Biochemist: The target is the toxin Doc, from Actinomycetes.

Target sequence: MIVYLKLEDVLVAHRVVTGTEHDAVRDLGLLQSAVDRPSATVFGDDAYPTVWEKAAALLESLARNHGFVDGNKRTAWVATWAFLEVNGHPLADWFDQDAAEDLVLAVAQGRLDVKRVASELVKFGCG

Starting minibinder: MSVDFEKLEEKVEKILDRFSDYSEEVEEALDELEEEVKSSKGDSKEQQQRIEAFLYILQMAKKKPSWDFKRLLKIILFLFKYFSKLLVF

Here is the predicted structure of the unmutated complex.
Amino acid sequence: MIVYLKLEDVLVAHRVVTGTEHDAVRDLGLLQSAVDRPSATVFGDDAYPTVWEKAAALLESLARNHGFVDGNKRTAWVATWAFLEVNGHPLADWFDQDAAEDLVLAVAQGRLDVKRVASELVKFGCG
Amino acid sequence: MSVDFEKLEEKVEKILDRFSDYSEEVEEALDELEEEVKSSKGDSKEQQQRIEAFLYILQMAKKKPSWDFKRLLKIILFLFKYFSKLLVF
């Protein structure tokens, strides 16, 4: 059973990433939509069948939807790995931070589909 | 007193292992941890920022989600462990 994030989890992640002085939400509806995307269904079937595709959908939506004034990409990365962590897929203790930034930038620019993003995310996990 | 973040993480993990639900005992454990962190000093600006982030996360745990306790603590622990790594990009 998949444990999905709630909007409040993403808001906490954003405050940690950007600091305590700013909690600048530009569009709360876009944030809620991003949080809901991993659980989306099409004709009763999961739109994103695997936990990794669900994570990719979350990453893409948070990175691209601009629900925050600032820190959307960093928040997307952190929230995505919080989602993977609570579902038993921890982020590696060491990972190539430049590669992680490149992946998030490519996602934000719409250069990768969800299945490719999912396969790239696997490379950052323990395993 | 200088801060030992690994020891703080271990204390959070013990709370997760010992308690299945939010309770007065959990609240007392979080209060003690919060006071320990408040009395701590960072040796650098980065360490001081980590202390402040940890305090914020503890305060959020006490304020909001008694009915989803384990999910929240797992997210808190994750955020704390990766806070310094995530500041690099």

What is the site like?

Structural biologist: It combines helical target residues, including E8, D9, V12, R15, V16, W77, V78, W81 and E85, with loop residues such as K6 and L91. All structures and binding outcomes here are computed, not measured.

Biochemist: Each variant builds on the running best, which changes only with a predicted gain. In M1L, the binder's loop methionine has no steady target contact. Does it raise, lower or preserve binding?

Structural biologist: It preserves predicted binding. Leucine makes no lasting contact either.

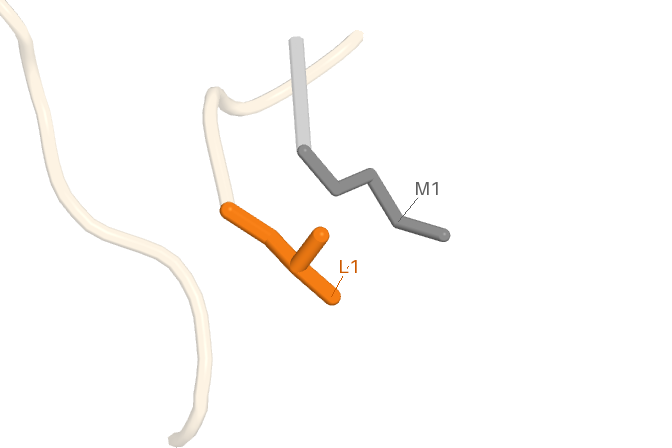
M1L, with no target residue near enough to draw; close-ups show old side chains gray, new ones orange and target residues blue. Throughout, dashed lines are the polar contacts of just the one model drawn; a bond that most other predictions lack is treated as absent in the text.

Biochemist: F78, in the binder's fourth helix, rests against target V78, W81, A82, E85 and L91. Does F78M at least match the running best?

Structural biologist: No, it is predicted to fall short, and no reliable pose emerges. Flexible methionine probably fills this largely hydrophobic pocket less well than a flat ring.

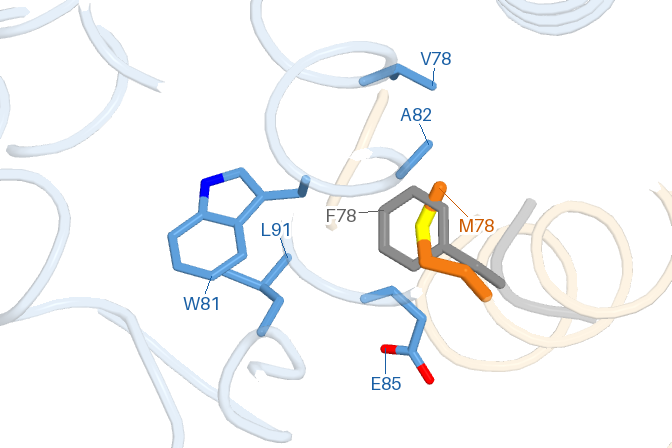
F78M beside target V78, W81, A82, E85 and L91.

Biochemist: The binder's terminal F89 lies against target W77, A100 and E101. Should F89V be avoided?

Structural biologist: Not necessarily; it's computed as neutral. Valine loses those contacts, while binder L86 reaches target F95, possibly compensating.

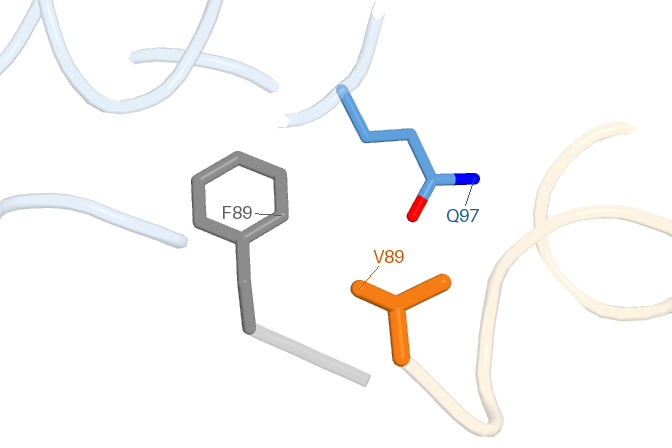
F89V near target Q97, with the old binder overlaid on the new pose.

Biochemist: Binder V12 has no steady contact, Y56 hydrogen-bonds to target R15, and Y82 to target L91's backbone. V12A/Y56F/Y82N: keep or toss?

Structural biologist: Either; predicted binding is about the same. F56 still leans on R15, N82 only grazes L91, and binder K85 gains target F95. Neither hydrogen bond seems essential here.

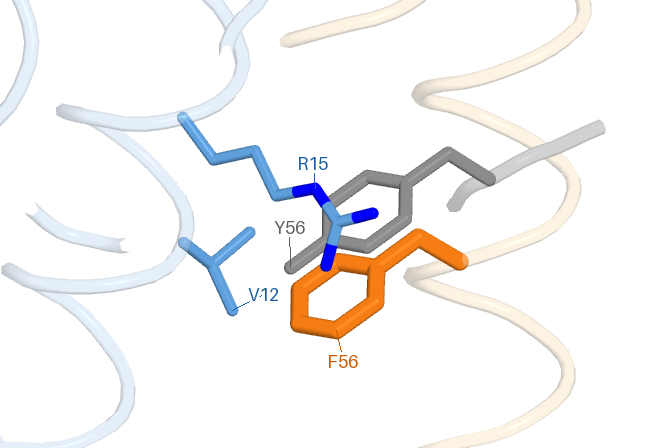
Y56F beside target V12 and R15.

Biochemist: Q49N/R50L/E52D changes third-helix residues that have no steady target contact. Keep, cut or indifferent?

Structural biologist: Keep; predicted binding improves greatly, making this the running best. N49 and L50 both settle against target V16, and D52 brushes target R15. Covering that hydrophobic valine plausibly helps, though no replacement can be credited alone.

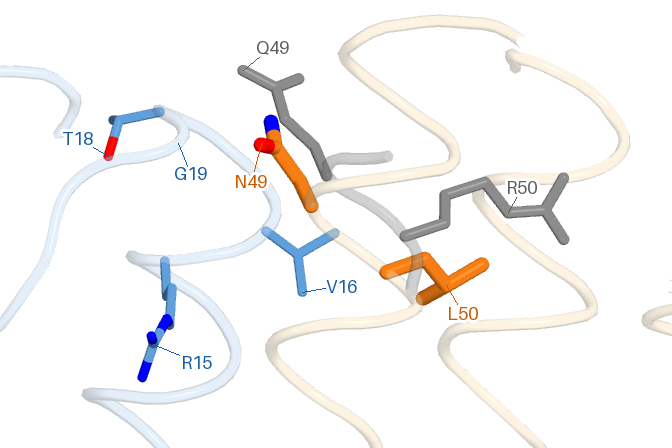
Q49N and R50L near target R15, V16 and G19, with the old binder overlaid on the new pose.

Biochemist: Binder F78 occupies its pocket, L87 touches target F95, and F89 lies along target R74, W77 and nearby residues. Which way does F78M/L87I/F89V move binding?

Structural biologist: It lowers predicted binding sharply. M78 stays in the pocket but misses target L91, I87 and V89 lose contact, and binder L50 leaves target V16. The earlier single replacements make F78M the leading suspect.

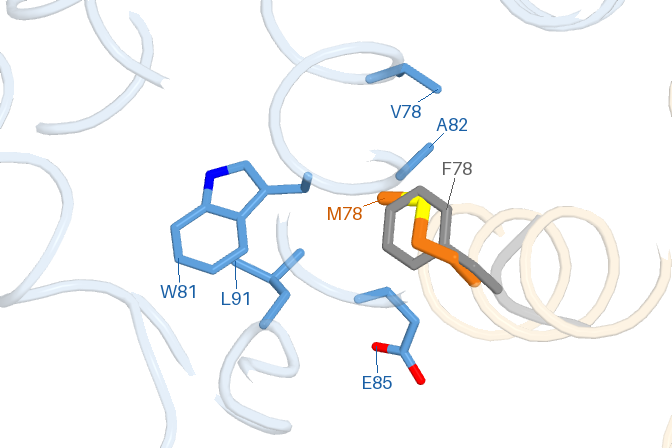
F78M among target V78, W81, A82, E85 and L91.

Biochemist: Binder L72 skims target D9, Y82 contacts target W77, V78 and L91, and F83 covers target V16 and V78. Does L72I/Y82F/F83Y measure up to the running best?

Structural biologist: No, it falls short in the prediction. I72 and Y83 make no steady contact, and F82 retains only V78. An added hydroxyl at 83 may suit those valines poorly, but it isn't isolated.

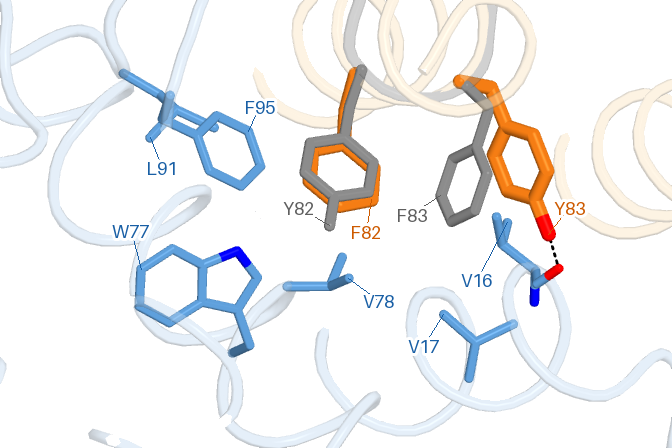
Y82F and F83Y near target V16, V17, W77, V78 and L91.

Biochemist: In this running best, F89 touches target R74, W77, A100, E101 and V104. Is F89V one to avoid here?

Structural biologist: Not necessarily; modelled binding is level. Valine gives up that patch, and binder K81 loses its salt bridge to target D93, so both appear dispensable.

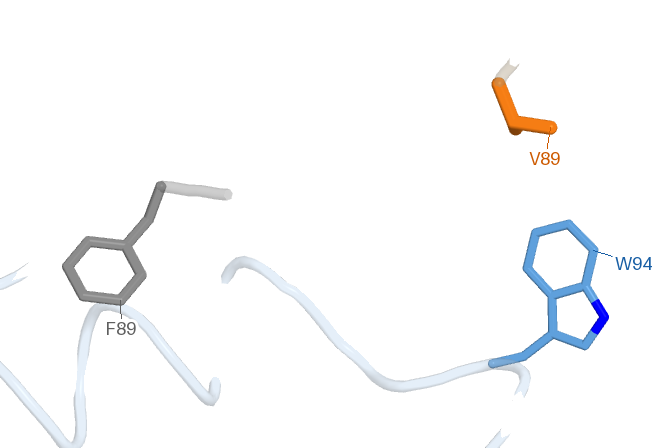
F89V near target W94, with the old binder overlaid on the new pose.

Biochemist: Binder A29 and F80 have no steady target contact, while Y56 sits on target V12. Keep or toss A29G/Y56M/F80I?

Structural biologist: Keep; predicted binding improves, and this becomes the running best. M56 spans target V12 and R15, and binder D68 gains a salt bridge to target K6. Methionine may fit that surface better, though G29 and I80, still out of contact, could act through the fold.

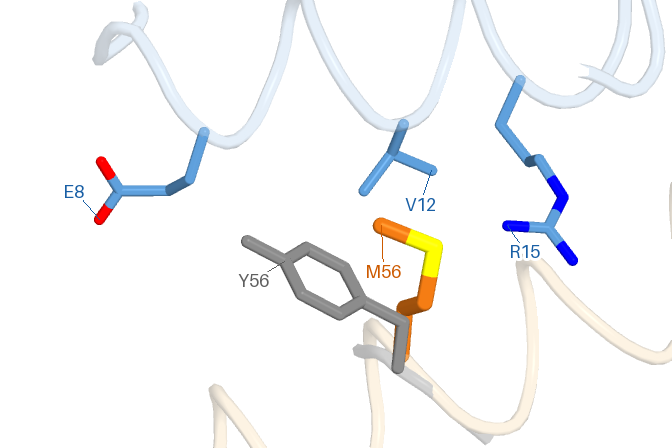
Y56M beside target E8, V12 and R15.

Biochemist: Binder L50 touches target V16, F83 covers target V16, V17 and V78, and F89 lies by target W77. Your call on L50I/F83I/F89Y?

Structural biologist: Cut; computed binding worsens greatly. I50 keeps V16, but I83 only grazes it, and Y89 leaves its patch to brush target W94. Binder K81 and Y82 also lose polar contacts. Uncovering the valines is a plausible cause.

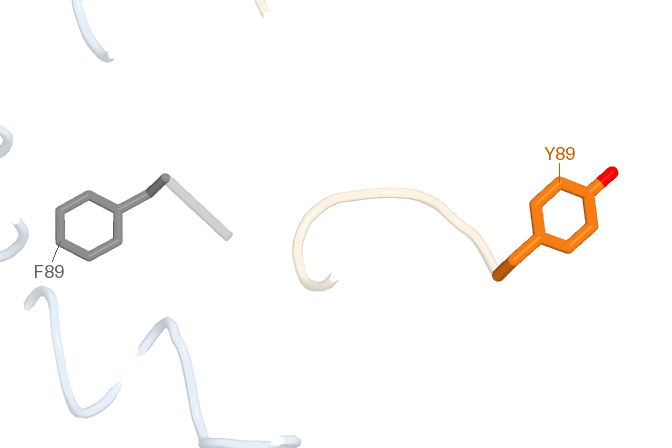
F89Y, with the old binder overlaid on the new pose and no target residue near enough to draw.

Biochemist: Binder L72 and L87 lightly touch target D9 and Q97 respectively, and F89 holds its usual patch. Does L72F/L87I/F89S raise, lower or preserve binding?

Structural biologist: It lowers it greatly, by prediction. F72 meets target E8, I87 and S89 lose contact, and the salt bridges from binder D68 and K81 to target K6 and E85 disappear. The bulkier F72 might shift the helix, but the cause is unresolved.

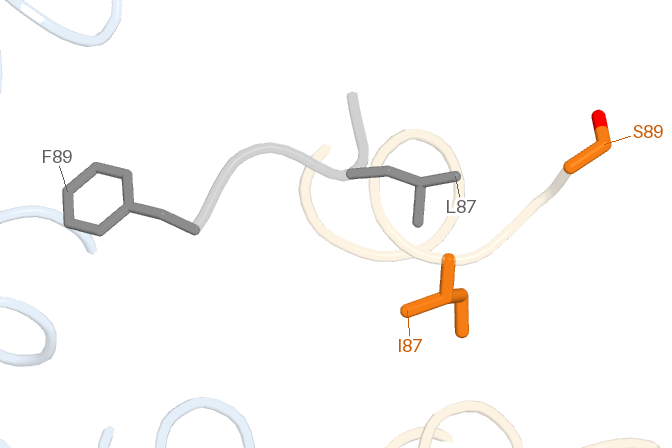
F89S and L87I, with the old binder overlaid on the new pose and no target residue near enough to draw.

Biochemist: Binder A53 skims target V12 and V16, I57 rests on that V12, and K74 on target V86. I need something as good as the running best. Does A53D/I57T/K74Q qualify?

Structural biologist: No, it is predicted to fall far short. D53 forms a salt bridge with target R15, but T57 and binder M56 lose target V12, and Q74 scarcely reaches V86. The ion pair probably cannot repay the lost hydrophobic packing.

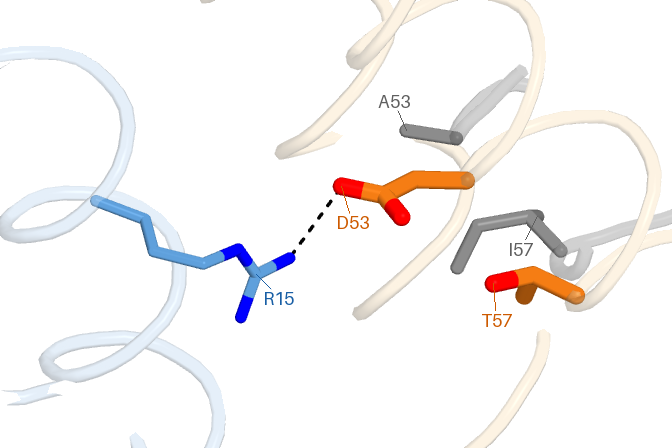
A53D and I57T near target R15, with the old binder overlaid on the new pose.

Biochemist: W67, in the binder's fourth helix, only brushes target K6. Should W67N be avoided?

Structural biologist: No, it boosts predicted binding and becomes the running best. The contacts don't explain why: N67 has no steady partner, and binder D68 moves near the like-charged target E8.

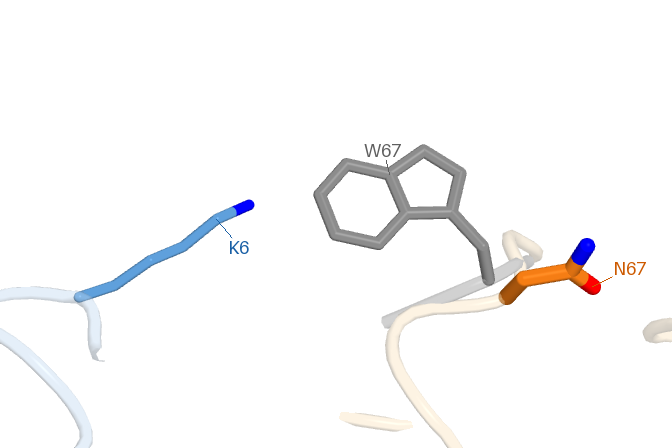
W67N beside target K6.

Biochemist: Binder M60 contacts target E8 and V12. K81 binds target E85 and L91's backbone, while Y82 hydrogen-bonds to target W77 and covers V78 and L91. M60T/K81R/Y82D: keep or toss?

Structural biologist: Toss; predicted binding worsens greatly. T60 and R81 lose contact, D82 sits near E85, and binder F78 slips off V78 and L91. Charge repulsion and lost packing likely both contribute.

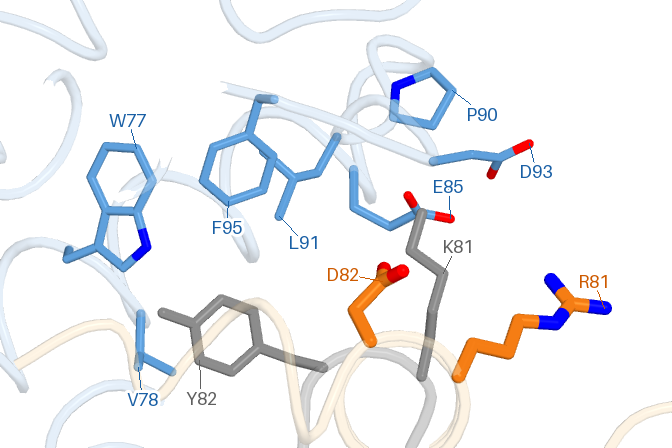
Y82D and K81R near target W77, V78, E85 and L91.

Biochemist: Binder R71 forms salt bridges with target E8 and D9, F83 covers target V16, V17 and V78, and L87's backbone hydrogen-bonds to target Q97. Keep, cut or indifferent on R71Q/F83K/L87D?

Structural biologist: Cut; modelled binding drops steeply. Q71 trades the salt bridges for hydrogen bonds to D9 and target Y4's backbone, K83 retains only V16, and D87 loses contact. Removing a charge beside acids while adding one beside valines probably suits neither patch.

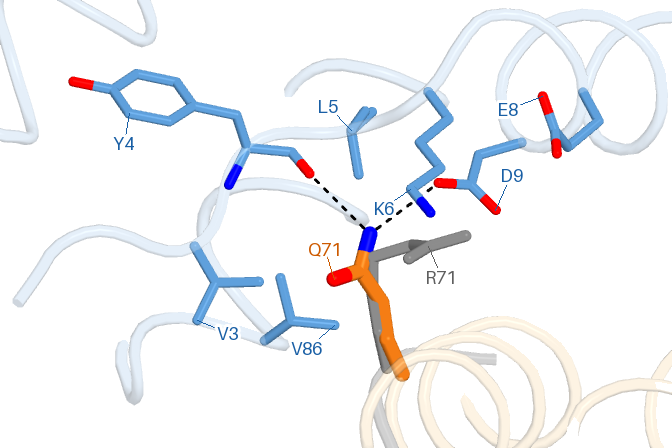
R71Q among target V3, Y4, K6, E8 and D9.

Biochemist: Binder F78 fills its pocket, Y82 touches target W77, V78 and L91, and F89 meets target R74, W77 and E101. What does F78M/Y82D/F89V do to binding?

Structural biologist: It lowers predicted binding. M78 keeps only target A82 and E85, and D82 again approaches that acid. V89 does contact W77, E101 and V104, so the other replacements are likelier causes.

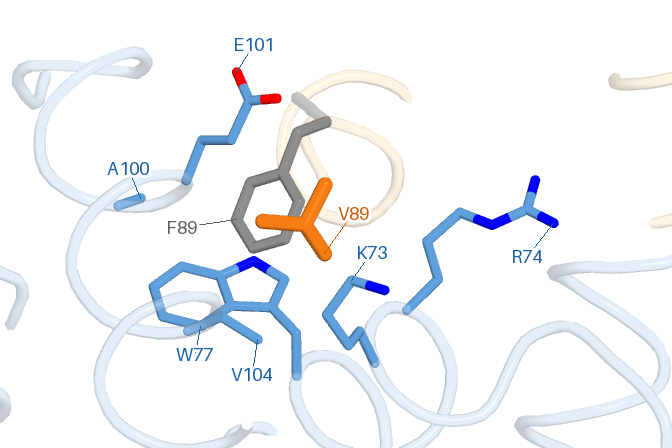
F89V near target R74, W77, E101 and V104.

Biochemist: With F89 still on target R74, W77 and E101, does F89V alone clear the bar of this running best?

Structural biologist: Yes, it matches it in the prediction, although valine has no steady contact. The ring again seems to add little.

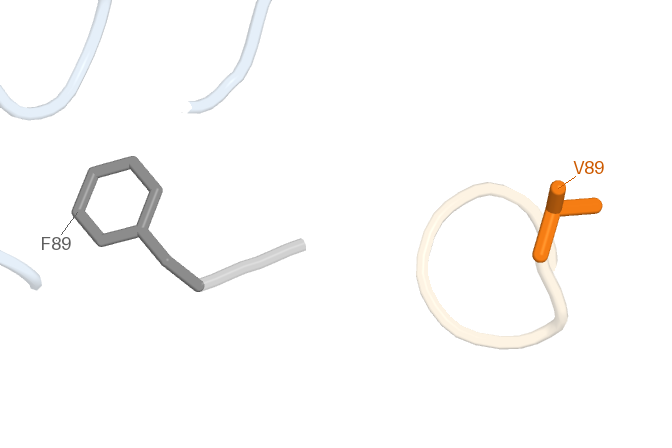
F89V, with the old binder overlaid on the new pose and no target residue near enough to draw.

Biochemist: Binder N49 lightly touches target R15, V16 and G19. Should I avoid N49E?

Structural biologist: Not necessarily; it's predicted to be neutral. E49 forms a salt bridge with R15 and rests on G19, while binder M56 loses target V12. Those changes may cancel.

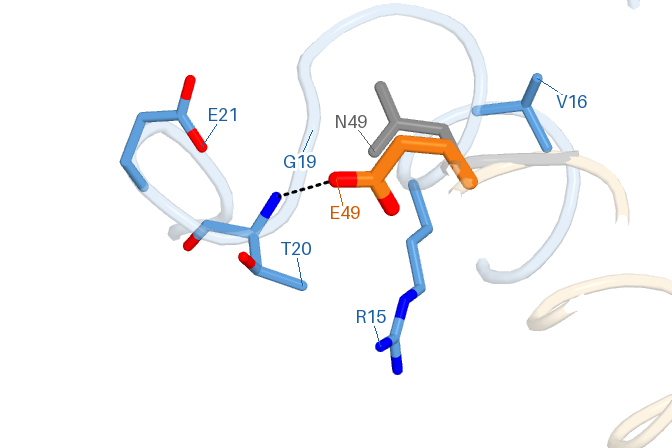
N49E near target R15, V16 and G19.

Biochemist: Which design is best overall?

Structural biologist: The one carrying Q49N/R50L/E52D, A29G/Y56M/F80I and W67N. It is predicted to bind far better than the start, with a confidently modelled interface.

Final sequence: MSVDFEKLEEKVEKILDRFSDYSEEVEEGLDELEEEVKSSKGDSKEQQNLIDAFLMILQMAKKKPSNDFKRLLKIILFLIKYFSKLLVF

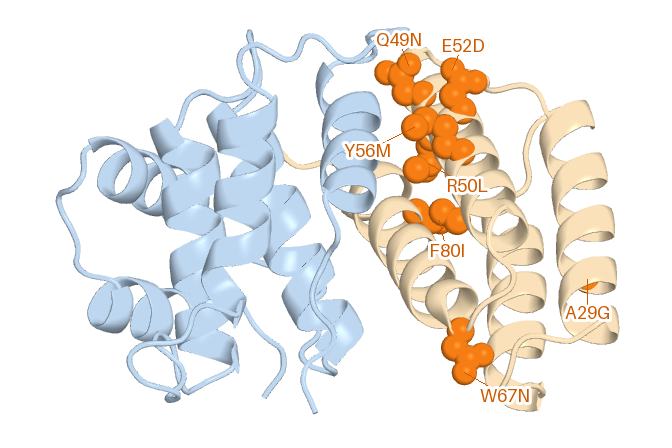
The final complex, with the target pale blue, the binder pale orange and side chains that differ from the start as orange spheres.

Biochemist: So what does this target want from a binder?

Structural biologist: The predictions favor phenylalanine at binder position 78, in the pocket around target W81 and L91. They also favor hydrophobic cover for target V12, V16, V17 and V78, supplied by binder L50, M56, I57, M60 and F83. Around that core, binder R71 pairs with target E8 and D9, D68 with target K6, and K81 with target E85, while Y82 hydrogen-bonds to target W77. Support for most of these comes from combined replacements, so individual contributions are uncertain.

Asparagine is favored over tryptophan at 67, and valine serves about as well as phenylalanine at 89. The predictions argue against methionine at 78 and, less directly, against aspartate at 82, replacing F83, or trading hydrophobic cover for a salt bridge to target R15.